Interviewer: What chemical problem does this site on the variant SH3 domain protein from Sebaldella pose?

Designer: It mixes greasy side chains with amides, charges and exposed backbone. A binder has to cover the nonpolar parts without stranding polar groups that would otherwise bond to water. Every structure and binding effect here is computed, not measured.

Interviewer: The target sequence is: MKVKVNKKHVSEGNFPLFKAGSTILLKDECNEFFAWYSCEIEGYSTYIHEDYFENGKLTADYNPTELDAESGDILEVLLIKNNWLYCRTQNESYGWIPGDNVKTI

The starting design, an 89-residue minibinder, is: NNVEEHIEELKKVLPGHDFEVTLTDSFLALKILKDGKAFGGASILYDDNMPKGSLVTASLKTKDPKEKAKLKAMMIDFIKKVLEEKRKQ

In silico complex, binder last:
Amino acid sequence: MKVKVNKKHVSEGNFPLFKAGSTILLKDECNEFFAWYSCEIEGYSTYIHEDYFENGKLTADYNPTELDAESGDILEVLLIKNNWLYCRTQNESYGWIPGDNVKTI
Amino acid sequence: NNVEEHIEELKKVLPGHDFEVTLTDSFLALKILKDGKAFGGASILYDDNMPKGSLVTASLKTKDPKEKAKLKAMMIDFIKKVLEEKRKQ
Repeated sequence: MKVKVNKKHVSEGNFPLFKAGSTILLKDECNEFFAWYSCEIEGYSTYIHEDYFENGKLTADYNPTELDAESGDILEVLLIKNNWLYCRTQNESYGWIPGDNVKTI
Repeated sequence: NNVEEHIEELKKVLPGHDFEVTLTDSFLALKILKDGKAFGGASILYDDNMPKGSLVTASLKTKDPKEKAKLKAMMIDFIKKVLEEKRKQ
């Protein structure tokens, strides 16, 4: 599904692709974004969706990186996790953007 | 309006819970809270071709598989009702 960004999004950080089986230190669930948790993975402070961990370990490879996106950017949506979309840019970058920052085209 | 009517229906199934809705031209999210904490939620990214081409997710804190399935269906039904009424306007 293709979307156009209609509200700028600024990334809060860049993270590596974390491998399945990596240990996570789970913290609090985010009040703003249901099913997303603050956590630490390999010394990085970031966020994770409940679908990516079980028993303190990643169940899949996980990229927590958020997109830097400008209004008018075109994205391919790969999947949705509650209020966030995991997308591919036209430059083959990958990352998350809030669902209410885009419009389907 | 229509969103509030559908929330009242959810309250009959989940008394003592709170509900938050985000609705744009392409995105609808329902969040369910109990005692200020996340209990469940569902969201959809949609276009004019609904339901084809839409991306849907739903999550719940309940561990019972039958209750989880029932409540997921309830949230998906909420989404369908809200979007059908929006399309008619």

The first variant combines S26R, G40T and S54A. The binder's Ser26 rests against the target's Lys103 and hydrogen-bonds to its Thr104, while Gly40 and Ala's predecessor Ser54 only graze the target's Phe34 and Met1, respectively. How do you rate this set?

Designer: Very harmful to binding, most likely. No reliable pose emerges. Arginine may be too bulky for the serine's place, but the three replacements share the blame.

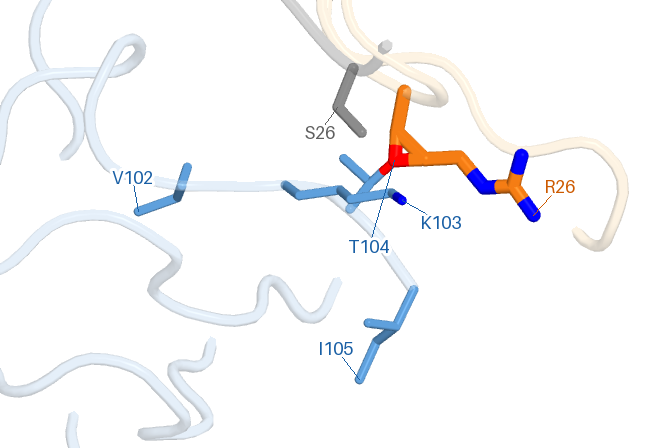
S26R beside target Val102, Lys103, Thr104 and Ile105, with the old side chain gray, the new one orange and target residues blue. Throughout, dashed lines are the polar contacts of just the one model drawn; a bond that most other predictions lack is treated as absent in the text.

Interviewer: With G40T alone, at that glancing contact with target Phe34, does the binder lose affinity?

Designer: Yes, it is predicted to. Thr40 still only grazes the ring, but contacts shift elsewhere, and the salt bridge from binder Asp25 to target Lys103 goes. A branched side chain in place of glycine may change how this strand sits.

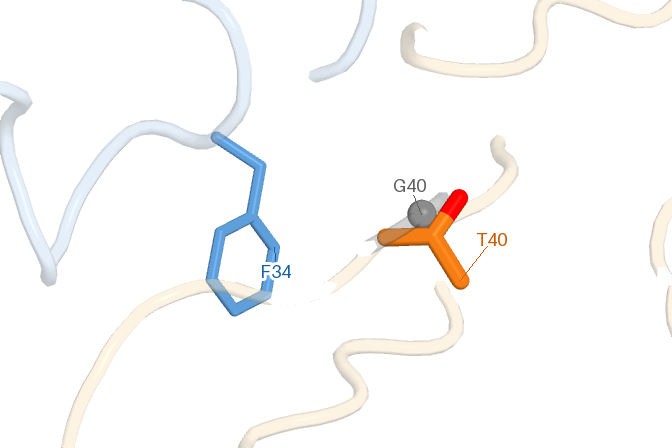
G40T next to target Phe34.

Interviewer: Binder Asp47, in a loop, leans on target Thr104. Suppose D47S were introduced. What would happen to binding?

Designer: Probably little change at all. Serine hardly reaches Thr104, which suggests that neither the charge nor that contact contributes much here. The starting design remains the working design.

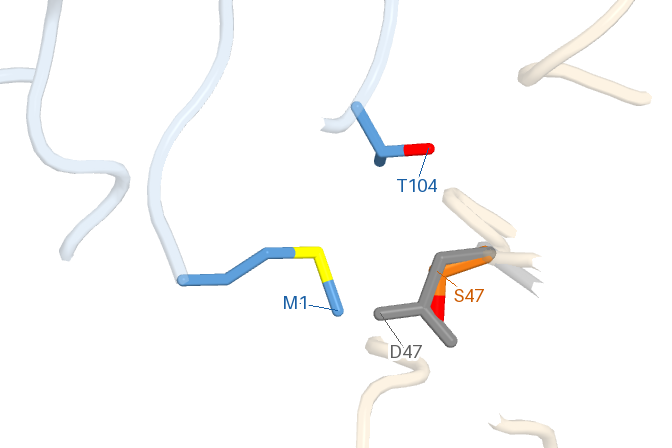
D47S with target Met1 and Thr104.

Interviewer: Phe39, on a binder strand, just brushes target Phe34. Your verdict on F39V: tighter, looser or the same?

Designer: Tighter, by prediction, so it enters the working design. Valine also just brushes Phe34, but the backbones of binder Gly36 and Ala38 now hydrogen-bond to target Asn31. Valine suits strands and may let this stretch settle closer. The gain comes despite losing the Asp25 salt bridge, so that bridge looks dispensable.

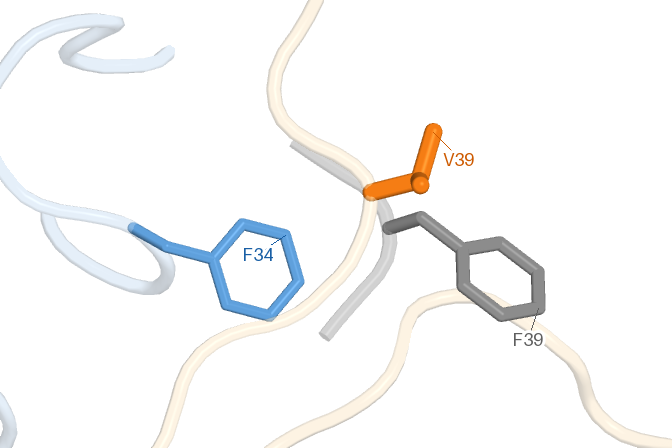
F39V next to target Phe34.

Interviewer: Binder Ala38 has that backbone bond to Asn31 and sits against target Phe34. How do you rate A38S?

Designer: Harmful, most likely. Serine keeps both contacts and bonds further to Asn31, but binder Gly36 loses its bond there. A hydroxyl must give up water to enter an interface, and a plain methyl may suit the aromatic ring better.

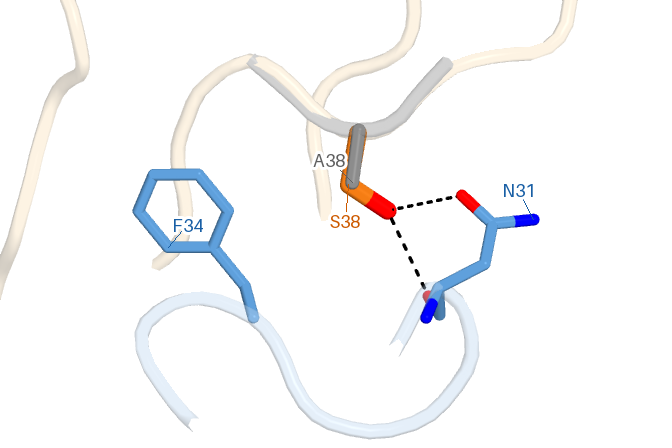
A38S with target Asn31 and Phe34.

Interviewer: Take A38V, L45V and T57I together. Binder Ala38 meets target Asn31 and Phe34. Binder Leu45 lies against the target's Met1, Val3, Val77, Leu85 and Thor104's neighbouring surface at Thr104, and binder Thr57 against its Ile80, Lys81 and Asn82. Is affinity lost?

Designer: Yes, heavily, in the prediction, which finds no dependable pose. Shortening Leu45 could leave a gap while the other replacements crowd their sites, but these effects cannot be separated.

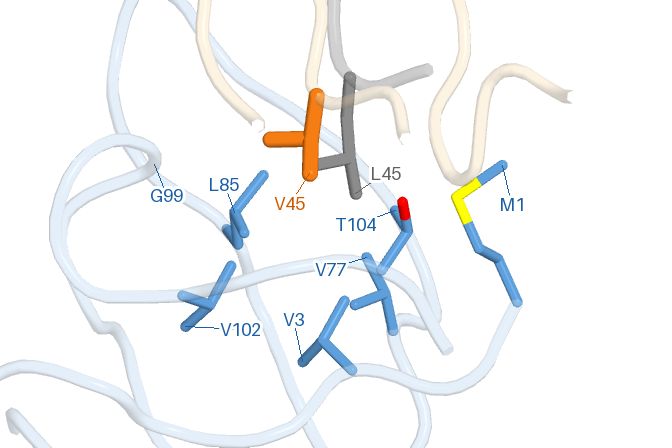
L45V laid onto the earlier design's pose, among target Met1, Val3, Val77, Leu85 and Thr104.

Interviewer: Gly36, in a binder loop, bonds through its backbone to target Asn31. What would G36I do?

Designer: It would probably weaken binding. Isoleucine makes no lasting target contact, and binder Ala38 loses its Asn31 bond too. Glycine can adopt backbone angles that isoleucine resists, and this loop may need them.

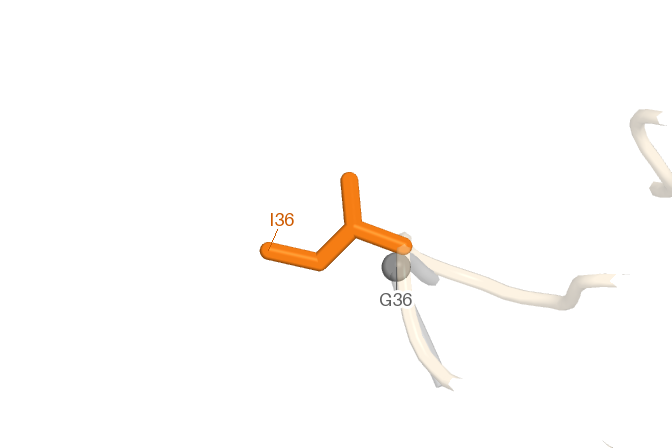
G36I, with no target residue close enough to draw.

Interviewer: Binder Thr57 lies on a strand against target Ile80, Lys81 and Asn82. What is the verdict on T57S?

Designer: Tighter in the model, and it joins F39V in the working design. Serine stays against Ile80 and Lys81 and hydrogen-bonds to the backbone of Asn82. Binder Ser43 also bonds to that backbone again, and the Asp25 salt bridge returns. Shedding the methyl probably lets the hydroxyl find its partner in a tight space.

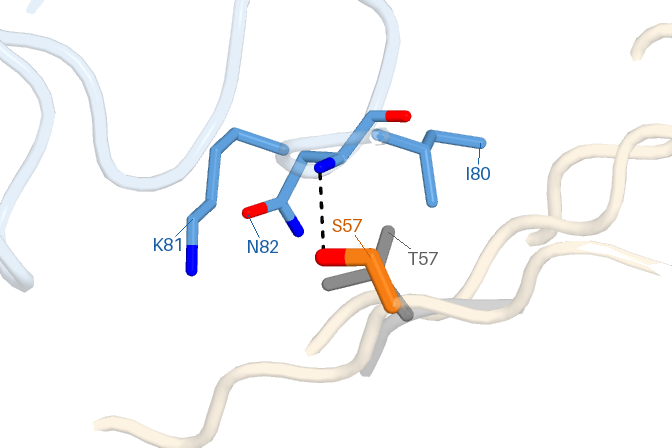
T57S with target Ile80, Lys81 and Asn82.

Interviewer: Lys86, on a binder helix, has no stable contact with the target. How do you rate K86L?

Designer: Most likely harmful. Leucine makes no stable contact either, so the interface offers no explanation. Swapping a charge for grease may disturb the binder itself.

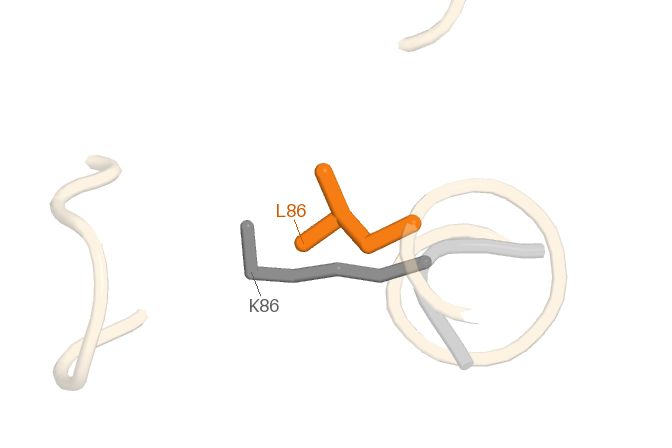
K86L, with no target residue near enough to show.

Interviewer: Binder Ser57 now touches target Ile80 and Lys81 and bonds to the Asn82 backbone. Does S57Q cost affinity?

Designer: Yes, a loss is expected. Glutamine lies against all three residues but lacks the hydrogen bond, as threonine did. Polarity alone seems insufficient: the position appears to favor a small side chain that places its donor precisely.

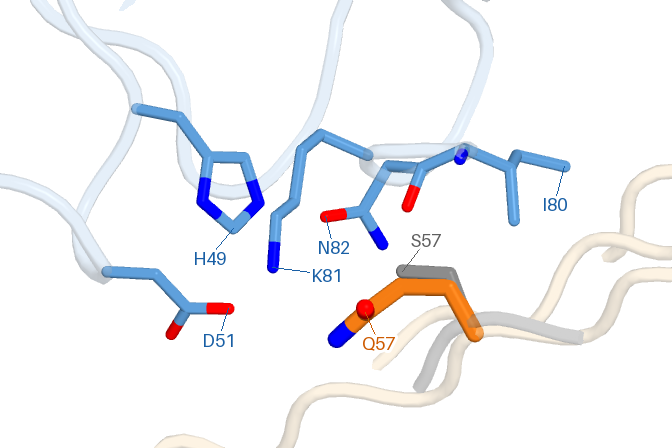
S57Q among target His49, Asp51, Ile80, Lys81 and Asn82.

Interviewer: Binder Leu45 currently meets target Met1, Val77, Leu85 and Thr104. Suppose it became isoleucine, L45I?

Designer: Binding would probably stay much the same. Isoleucine keeps those contacts except Val77, while binder Leu55 picks up target Leu79 and some hydrogen bonds rearrange. This greasy patch seems to accept either shape at the same volume. The working design keeps leucine.

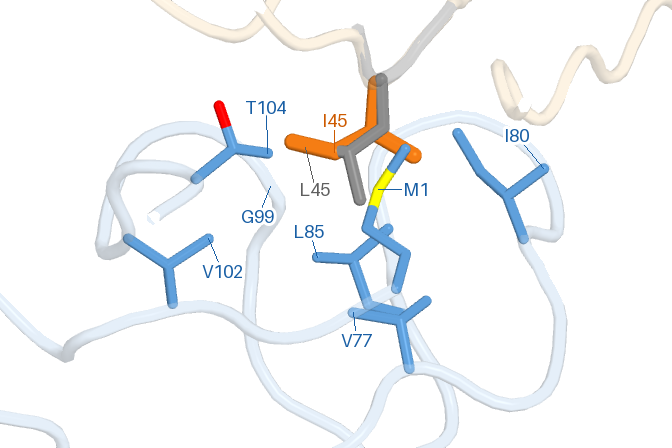
L45I among target Met1, Val77, Ile80, Leu85 and Thr104.

Interviewer: Val56, on a binder strand, makes only faint contact with target Ile80. Tighter, looser or the same with V56P?

Designer: Much looser, the prediction says. Proline has no lasting target contact, and neighbouring Leu55 comes away from target Val77 and Ile80. Proline lacks a backbone NH and restricts the chain, so it probably distorts the strand that presents Leu55.

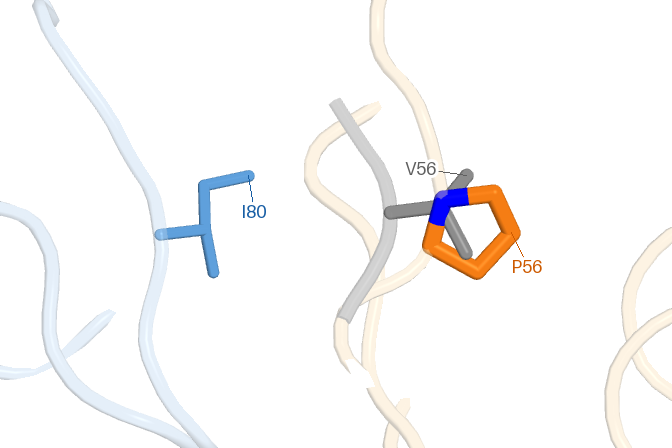
V56P next to target Ile80.

Interviewer: Binder Ser26 rests on target Lys103 and Thr104, bonding to both the side chain and backbone of Thr104. How do you rate S26A?

Designer: Harmful, in all likelihood. Alanine keeps the packing but cannot make those bonds, and binder Tyr46 loses its backbone bond to Thr104 as well. Binder Asp25 bonds to Thr104 but gives up its salt bridge. The serine hydroxyl appears to anchor this edge of the interface.

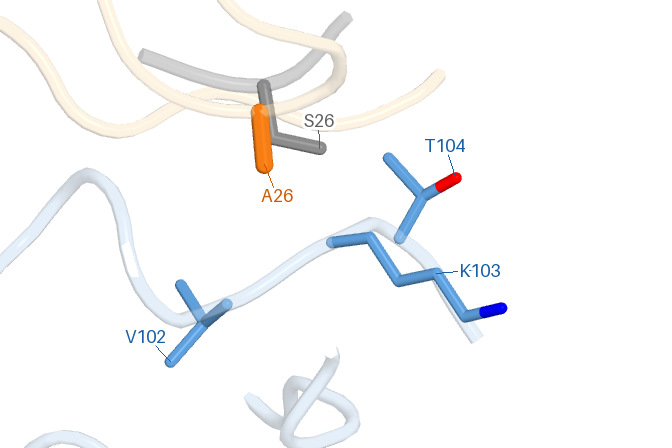
S26A with target Val102, Lys103 and Thr104.

Interviewer: Now L28V, D47S and K86L. Of these binder residues, only Asp47 has a steady target contact, with Thr104. Does affinity fall?

Designer: Yes, it is predicted to fall sharply. Ser47 still touches Thr104 and the others stay out of contact, so the interface says little. K86L was unfavorable alone and D47S neutral in the starting design. Shrinking Leu28 might loosen the binder's own packing, but no variant isolates that.

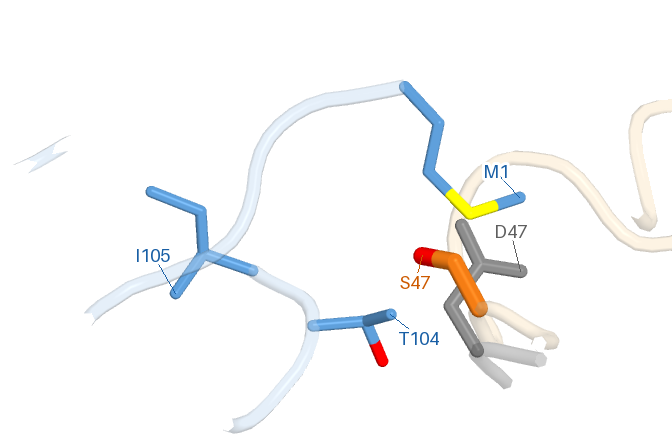
D47S with target Met1, Thr104 and Ile105.

Interviewer: Binder Met50 and Pro51 are in a loop and Ala73 is in a helix, none in steady contact with the target. What would M50P, P51S and A73K do together?

Designer: They would likely improve binding, and all three enter the working design. The new residues make no steady contact either, but binder Asp47 gains a hydrogen bond to target Thr104, Leu45 regains target Val3, and Leu55 reaches target Met1. Moving the proline may reshape the loop between these residues, though no single replacement can take the credit.

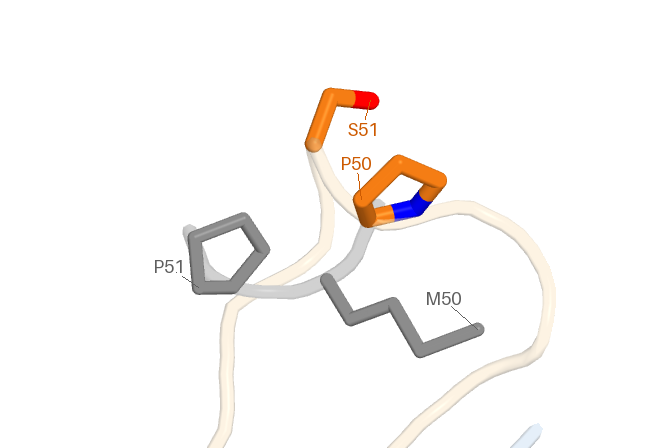
M50P and P51S, with no target residue close enough to draw.

Interviewer: Consider F27E, D47Q and K52E. Binder Phe27 lies against target Asn83, Gly99 and Asp100, binder Asp47 bonds to target Thr104, and binder Lys52 skims target Met1 and Ile105. Your verdict?

Designer: Far looser, as modelled. Glu27 touches target Ile80 and bonds to Asn83 but leaves Gly99 and Asp100. Gln47 trades Thr104 for Met1, Glu52 loses contact, and binder Lys31 drops its bonds to the backbone of target Asn31 and Glu32. Placing a carboxylate near Asp100 is a plausible cost, though it is only one of the changes.

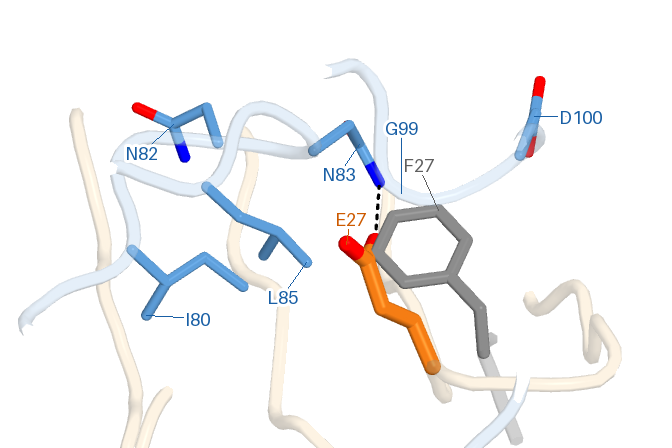
F27E among target Ile80, Asn83, Gly99 and Asp100.

Interviewer: How do you rate F27N, K52Q and S59Y? Binder Phe27 and Lys52 start with those same contacts, and binder Ser59 touches target Phe34 while bonding to target Glu50 and Asn82.

Designer: Very harmful, most likely. Asn27 touches Gly99 and bonds to Asn83 and Asp100, while Gln52 only skims Met1. Tyr59 lies against target Phe34, Ala35 and Glu50 without the serine's bonds. Both variants that remove the Phe27 ring fare badly, hinting that new hydrogen bonds cannot replace its broad face, but both carry other replacements.

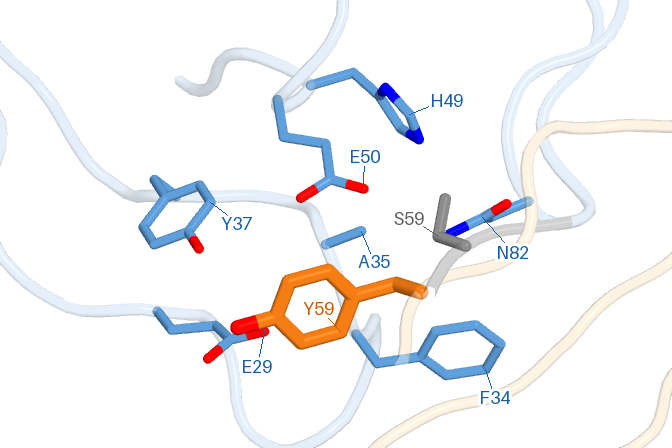
S59Y among target Phe34, Ala35, Glu50 and Asn82.

Interviewer: Which design comes out best overall?

Designer: The one carrying F39V, M50P, P51S, T57S and A73K. It is predicted to bind far better than the start, with a confidently modelled interface. Its sequence is: NNVEEHIEELKKVLPGHDFEVTLTDSFLALKILKDGKAVGGASILYDDNPSKGSLVSASLKTKDPKEKAKLKKMMIDFIKKVLEEKRKQ

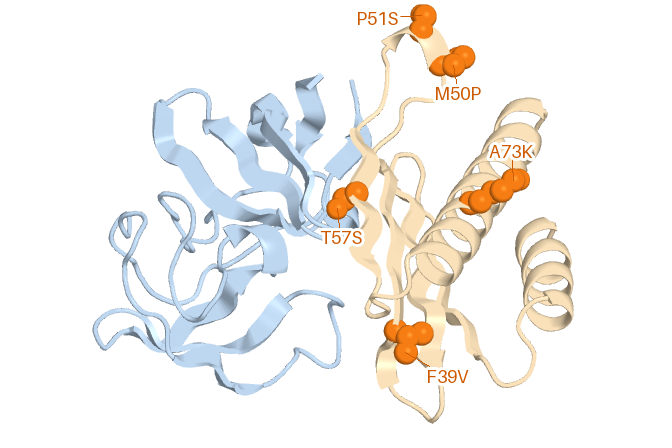
The whole final complex, target pale blue and binder pale orange, with side chains that differ from the start as orange spheres.

Interviewer: So what does this target want from a binder?

Designer: The predictions favor leucine-sized hydrophobic cover from binder positions 45 and 55 over the target's Met1, Val3, Val77, Ile80 and Leu85. More tentatively, they favor an aromatic ring at binder 27 against target Asn83, Gly99 and Asp100.

At the polar spots they favor small hydroxyls: binder Ser26 for target Thr104 and Ser57 for the backbone of target Asn82, with Ser43 and Ser59 also bonding to Asn82. Binder Asp25 and Lys61 add salt bridges to target Lys103 and Glu29. Near target Asn31 and Phe34, the preferred binder residues are compact: Gly36, Ala38, Val39 and Gly40.

They argue against enlarging those glycines or Ser57, putting proline in the strand at binder 56, or trading Ala38's methyl for a hydroxyl just to add hydrogen bonds. They also caution against treating residues outside the interface, such as binder Lys86, as free to change.